Mutating a nanobody against a putative phage protein

The target is a putative phage protein from Burkholderiaceae, and the sequence used here may be just one domain of it. The site in question brings together a helix near the N terminus, the end of a later helix with its adjoining loop, and a strand near the C terminus.

Target sequence: MKYAQEIIDLMGAYPGRAFRMREIVKYVAGKTLSSEERHRVRMQLAHVMRELETMGCIFRRPSASKRGGYALYRWRS

Starting nanobody (VHH): EVQLVESGGGVVQPGGSLRLSCAASGSVFNILWMAWYRQAPGKQRELVALIISDGSTGSADSVKGRFTISRVNAKDTVYLQMNSLRPEDTALYYCYMRQRRGGGPYSYWGQGTLVTVSS

Predicted complex (target, then binder):
Amino acid sequence: MKYAQEIIDLMGAYPGRAFRMREIVKYVAGKTLSSEERHRVRMQLAHVMRELETMGCIFRRPSASKRGGYALYRWRS
Amino acid sequence: EVQLVESGGGVVQPGGSLRLSCAASGSVFNILWMAWYRQAPGKQRELVALIISDGSTGSADSVKGRFTISRVNAKDTVYLQMNSLRPEDTALYYCYMRQRRGGGPYSYWGQGTLVTVSS
């Protein structure tokens, strides 16, 4: 599972903090990726986050907005 | 610097149990988390179970309810209790550790211990 180590390092260190996917992408991928590569990283991270949620490691809170917004993720302690 | 040594693998019949151990030795300071991964022939390595520094654990759906990761406080040893083993659990099982040391995190892998579930 690519990036699992980085996600666990970040979120496990700050169990009370809610993260947006955008923040996790920035932590894992840094600043130097092309748009295509950043999109691919985001897709990979979404998969890993879903697996970590299924494993019981994180909580996912979907957007409250009917028209959009963003999901929040935090470590399940 | 840090060496991870797995043990407890072997051959067992379906429905059987095994307990894997992973002992960390060397320059162990600030363990961030430890885990078990497995790799079956022809498949990608997959995360099986993990435990972080506050004692929180997680396990893959495929082993949930059957496998339990644990760690003894103040020891650098993790265990994987494997119950109700199935042929699809046959794999090379790897211990993994990530620790913070100096400025950055470091990852360590064991050599693996083989688990075979067969009649």

Residues are numbered sequentially along each chain, with no antibody numbering scheme. Every structure and binding effect described here is computed rather than measured. Each candidate adds one mutation to the working design, the best so far, and is compared with it.

1. I52M changes a CDR2 isoleucine that rests against the target's W75. Computed for I52M: much weaker binding to the target. The model can no longer place the nanobody reliably, so there are no new contacts to read. Methionine is just as hydrophobic but longer and more flexible, which suggests that shape matters here. The starting design stays.

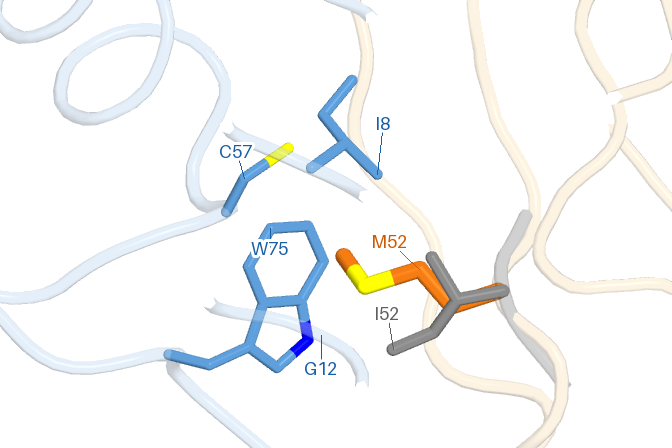
I52M laid onto the earlier design's pose near target I8, G12, C57 and W75, with the old side chain gray, the new one orange and target residues blue. The close-ups each come from a single predicted structure, whose polar contacts are dashed; the discussion ignores those that don't recur across predictions.

2. R98K alters a CDR3 arginine that lies against target Q5 and D9 and forms a salt bridge with D9. For R98K, the model expects binding to fall sharply, and it finds no dependable docking. Lysine keeps the positive charge, so arginine's longer reach or its flat, hydrogen-bonding guanidinium group may be what counts. R98 is kept.

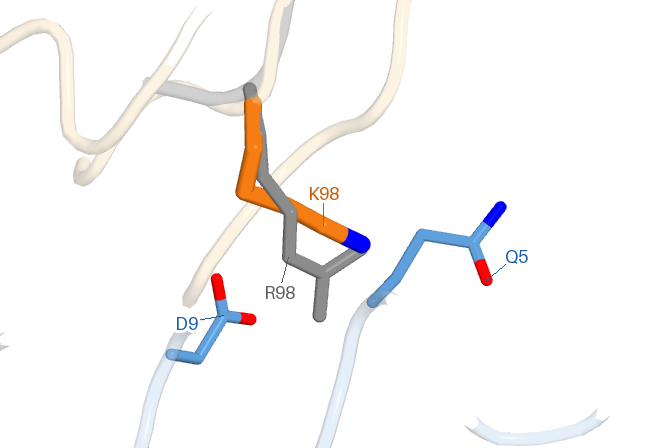
R98K laid onto the earlier design's pose, with target Q5 and D9.

3. I52S puts a small polar residue in place of the isoleucine touching target W75. Here's my read on I52S: probably a large loss in affinity. The predicted complex becomes uncertain, plausibly because serine offers little nonpolar surface to the tryptophan ring. The mutation is dropped.

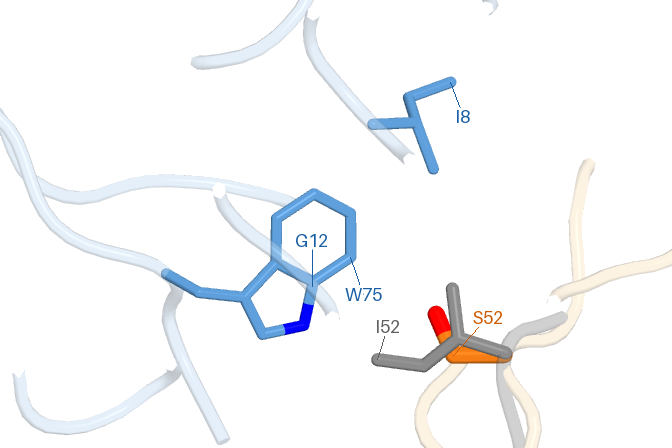
I52S laid onto the earlier design's pose, with target I8, G12 and W75.

4. G58I adds a side chain at a CDR2 glycine that only grazes target M55 and C57. The binder with G58I is predicted to fall far short of the working design, with no trustworthy placement on the target. Isoleucine may crowd the spot where the binder's neighboring S59 makes a backbone-to-backbone hydrogen bond with target M55. The glycine stays.

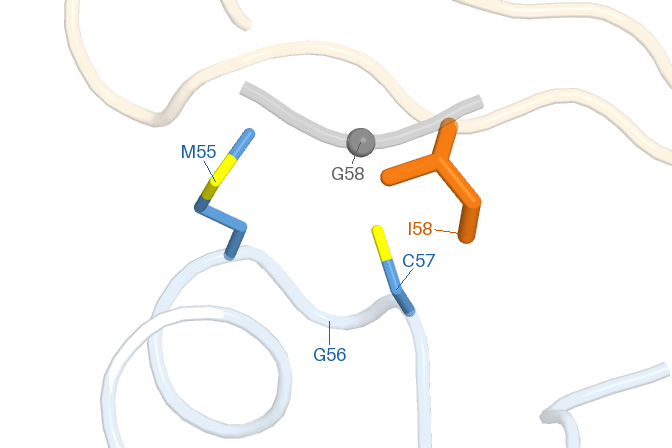
G58I, with target M55, G56 and C57.

5. R98Q swaps the arginine that contacts target Q5 and salt-bridges to D9 for a neutral amide. The R98Q variant is likely to bind the target far less avidly than the working design, and its docking is unresolved. Glutamine can form hydrogen bonds but no salt bridge. Since lysine also fares badly, I infer that this spot favors arginine's charge and geometry together, and R98 remains.

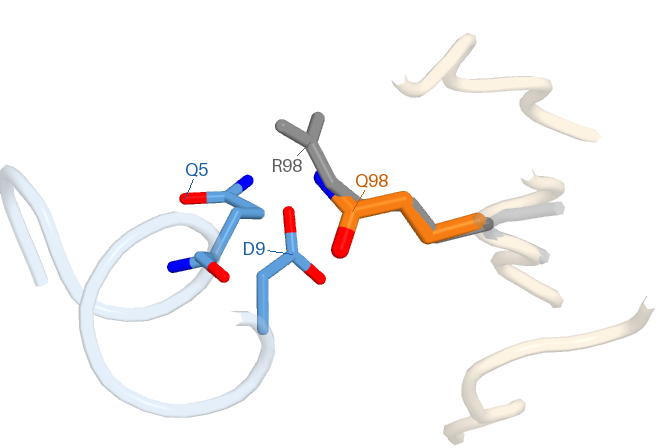
R98Q laid onto the earlier design's pose, with target Q5 and D9.

6. F29S replaces a CDR1 phenylalanine that has no consistent contact with the target. In the prediction, the F29S form performs better against the target than the working design. Serine makes no lasting contact either, and the binder's framework L47 loses its contact with target M1. The contacts don't explain the gain, though CDR1 might settle differently without the ring. F29S joins the working design.

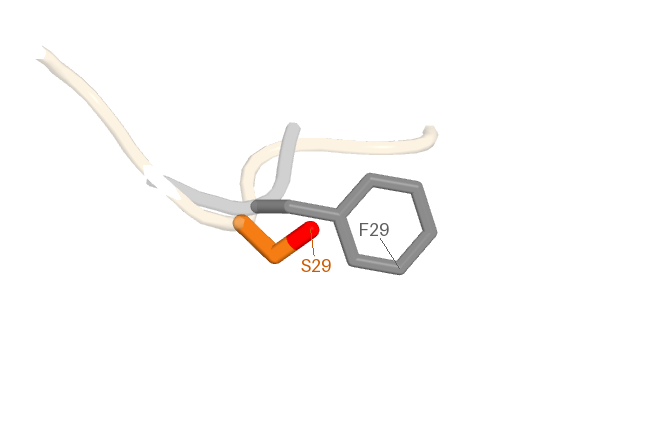
F29S, with no target residue close enough to be drawn.

7. S56V changes a CDR2 serine that hydrogen-bonds to target W75. Computed for S56V: much weaker binding to the target. No reliable arrangement of the two proteins emerges. Valine lacks the hydroxyl and adds branched bulk, and either change could upset a close polar contact. The working design keeps S56.

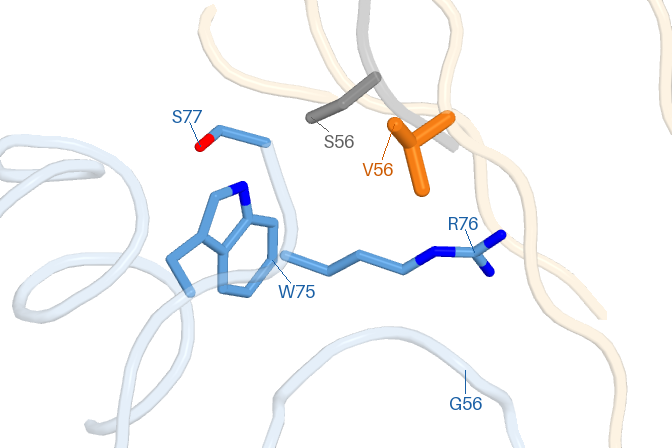
S56V, with target G56, W75, R76 and S77.

8. I52T alters the isoleucine that, in the current working design, touches both G12 and W75 on the target. For I52T, the model expects binding to fall. Threonine still meets W75 but no longer reaches G12, and the binder's S56 loses its hydrogen bond to W75. It branches at the beta carbon as isoleucine does, but is probably too short and polar to fill the same space. It is not adopted.

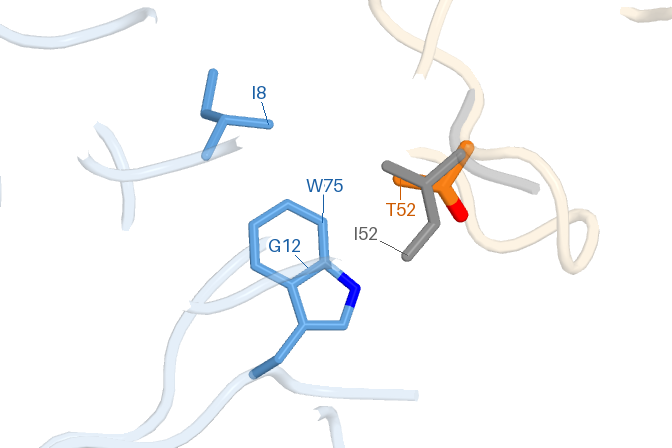
I52T, with target I8, G12 and W75.

9. I52W puts the largest side chain where isoleucine meets target G12 and W75. Here's my read on I52W: probably a loss in affinity. The model cannot settle on a binding geometry, so any reason is tentative, but an indole ring may fit poorly between the target's helix and its tryptophan. I52 stays.

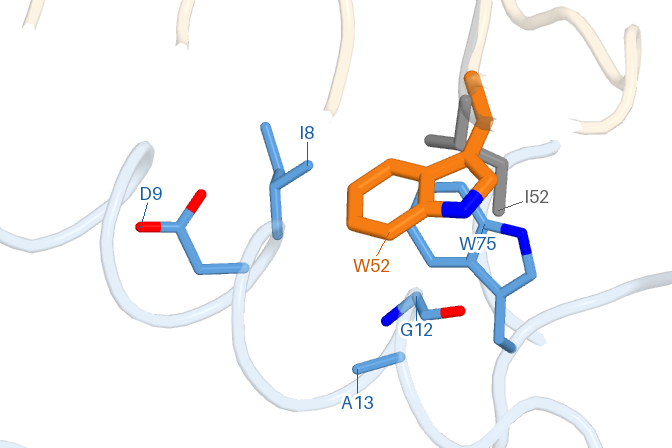
I52W, with target I8, D9, G12, A13 and W75.

10. L32H changes a CDR1 leucine that just brushes target D9. The binder with L32H is predicted to roughly match the working design. Histidine lies against target D9, G12 and A13. Elsewhere, the binder's Y37 and R98 gain hydrogen bonds to target Q5, and its L50 picks up target I8. These additions bring no clear benefit, perhaps because partly burying polar groups costs about what it returns. L32H is not carried forward.

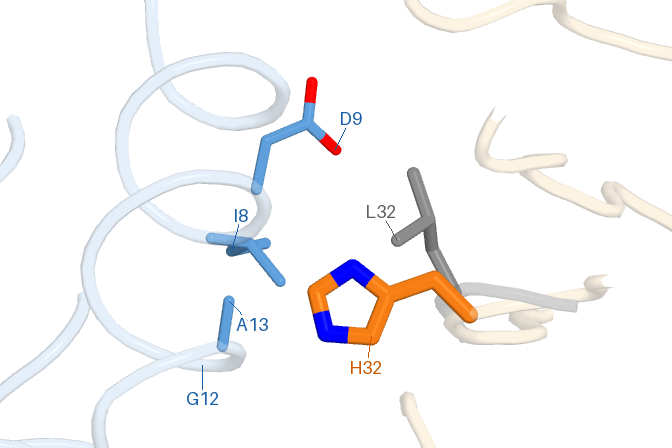
L32H, with target I8, D9, G12 and A13.

11. I52L replaces the isoleucine contacting target G12 and W75 with its isomer. The I52L variant is likely to bind the target far less avidly than the working design, and the model is unsure where it sits. Leucine has the same size and similar hydrophobicity, but branches one carbon farther out. That points to the side chain's exact shape, and isoleucine is retained.

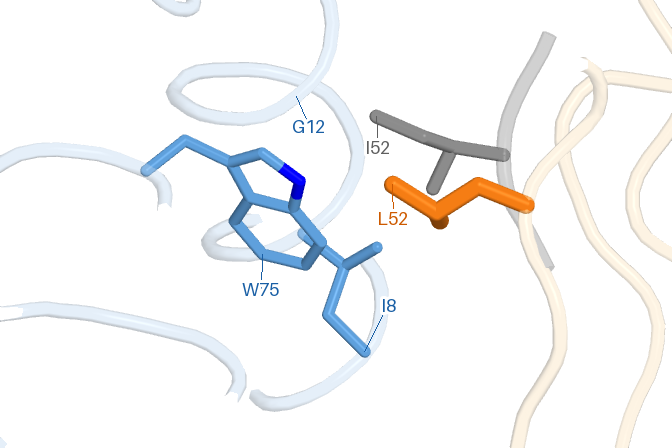
I52L, with target I8, G12 and W75.

12. L50G removes a CDR2 side chain that nestles against target C57 and W75. Against the target, the L50G form is expected to perform far worse than the working design, with no well-defined complex. Glycine would probably leave a hole in the hydrophobic contact and could also loosen the binder's strand. L50 remains.

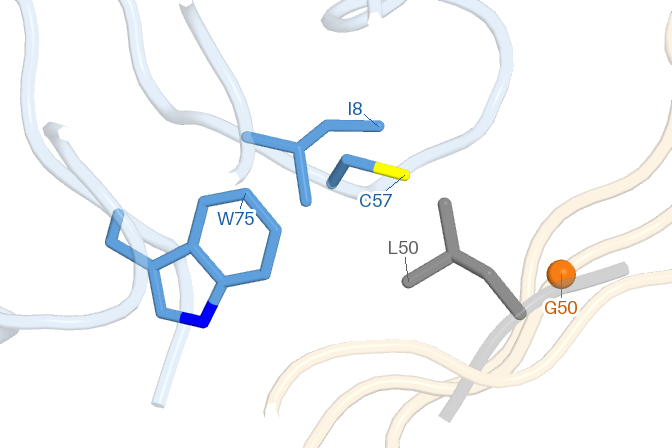
L50G, with target I8, C57 and W75.

13. I52V trims one carbon from the isoleucine touching target G12 and W75. Computed for I52V: weaker binding to the target, so it is set aside. Like threonine, valine holds on to W75 and loses G12. Among the replacements tried here, only these beta-branched ones keep a reliable docking. My inference is that the branch helps seat the side chain, while isoleucine's extra carbon supplies the reach to G12.

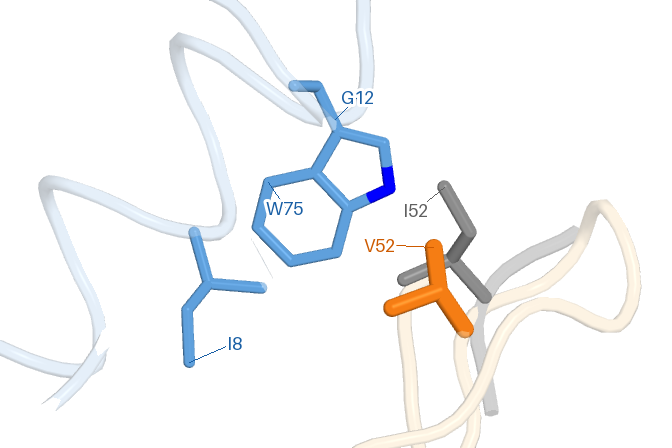
I52V, with target I8, G12 and W75.

14. Y96W enlarges a CDR3 tyrosine that, in this working design, makes only glancing contact with target Q5. For Y96W, the model expects binding to fall steeply, and the nanobody's placement becomes unreliable. The double ring may be too wide for the space beside the target's helix. The tyrosine is kept.

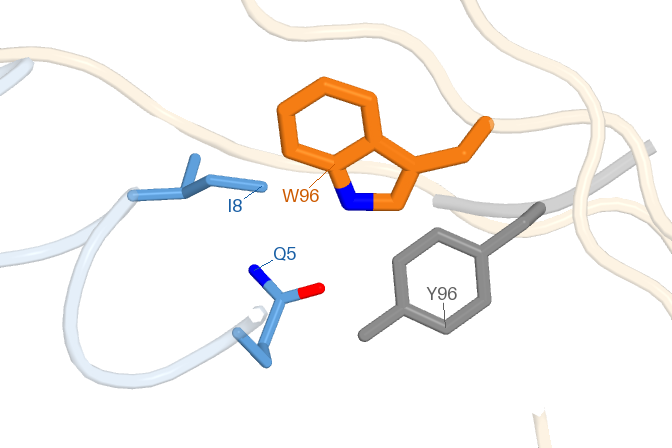
Y96W, with target Q5 and I8.

15. S59E changes the CDR2 serine whose backbone hydrogen-bonds to the backbone of target M55. Here's my read on S59E: probably a loss in affinity. The hydrogen bond survives, so the contacts don't account for the drop. One possibility is that glutamate brings a charge to the interface without finding a partner. S59 stays.

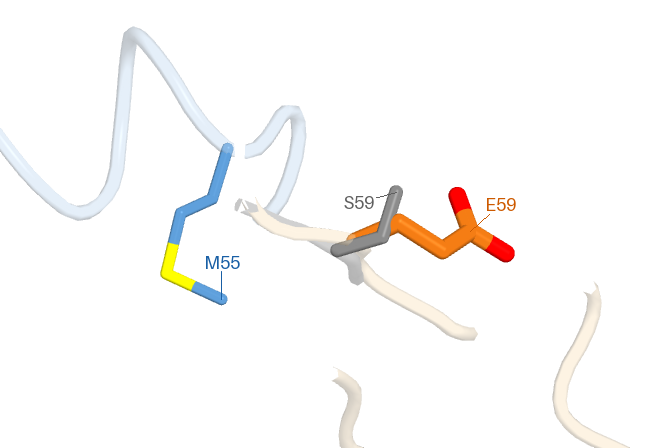
S59E, with target M55.

16. D54G removes a CDR2 aspartate that lightly brushes target P15 and S77. The binder with D54G is predicted to outbind the working design by a wide margin. Glycine has no persistent target contact of its own, but the binder's nearby S56 gains a hydrogen bond to the backbone of target R76. Glycine may let the CDR2 turn bend closer, and shedding an unpaired negative charge could also help. D54G joins F29S in the working design.

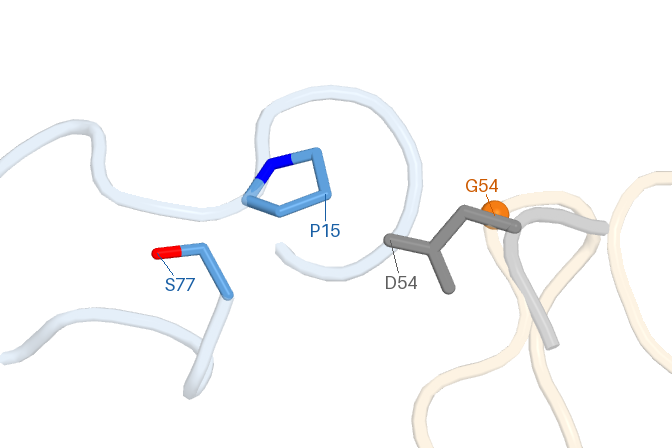
D54G, with target P15 and S77.

17. Y96H puts a smaller ring in place of the tyrosine, which now both leans on target Q5 and hydrogen-bonds to it. The Y96H variant is likely to bind the target about as well as the working design. Histidine keeps the hydrogen bond but loses the packing. Meanwhile the binder's R98 gains both kinds of contact with Q5, and its I52 reaches target P15. Those shifts may offset the loss, and the position seems to tolerate a smaller polar ring better than a larger one. Y96H is not adopted.

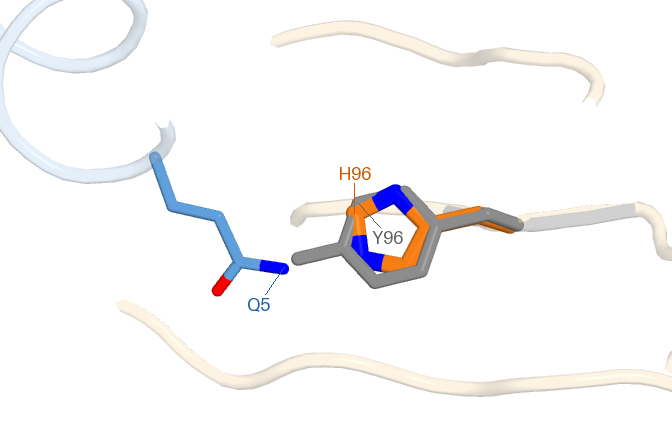
Y96H, with target Q5.

The best design overall carries F29S and D54G. It is predicted to bind far better than the starting nanobody, and the model is confident of its interface.

Final sequence: EVQLVESGGGVVQPGGSLRLSCAASGSVSNILWMAWYRQAPGKQRELVALIISGGSTGSADSVKGRFTISRVNAKDTVYLQMNSLRPEDTALYYCYMRQRRGGGPYSYWGQGTLVTVSS

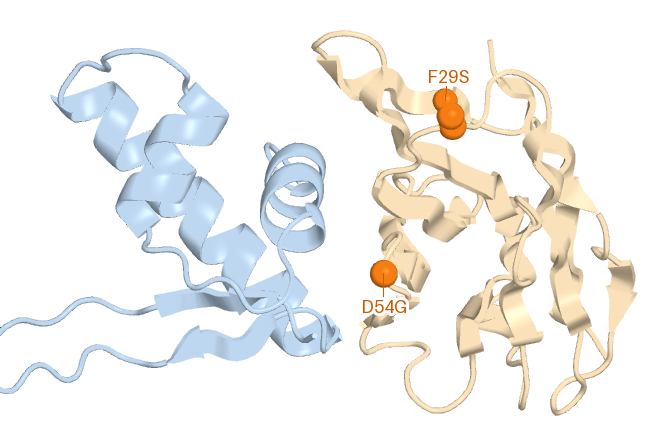
The whole final complex, with the target pale blue, the binder pale orange and the side chains that differ from the start shown as orange spheres.

So what does this target want? The predictions favor closely fitted hydrophobic side chains around its W75: binder L50, which also touches target C57, and I52, which also reaches target G12. Isoleucine beats every substitute tried at 52. Beside them, a small hydroxyl at binder 56 suits target W75, and S56 also bonds to the backbone of target R76.

Along the target's first helix, the predictions favor arginine at binder 98 for the salt bridge to D9, and tyrosine or histidine at 96 for a hydrogen bond to Q5. Leucine and histidine do about equally well at binder 32. The binder's W33 contacts target Q5, I8 and D9, while its L47, D61, K64 and S59 backbone hold target T54 and M55. W33, L47, D61 and K64 are never mutated, so their preferences are untested.

The modelled gains come from smaller residues at positions with little or no direct contact, serine at binder 29 and glycine at 54. The changes to avoid, by these predictions, are added bulk at binder 58 or 96, valine at 56, glutamate at 59, stripping the side chain from 50, and even conservative-looking swaps at 52 and 98.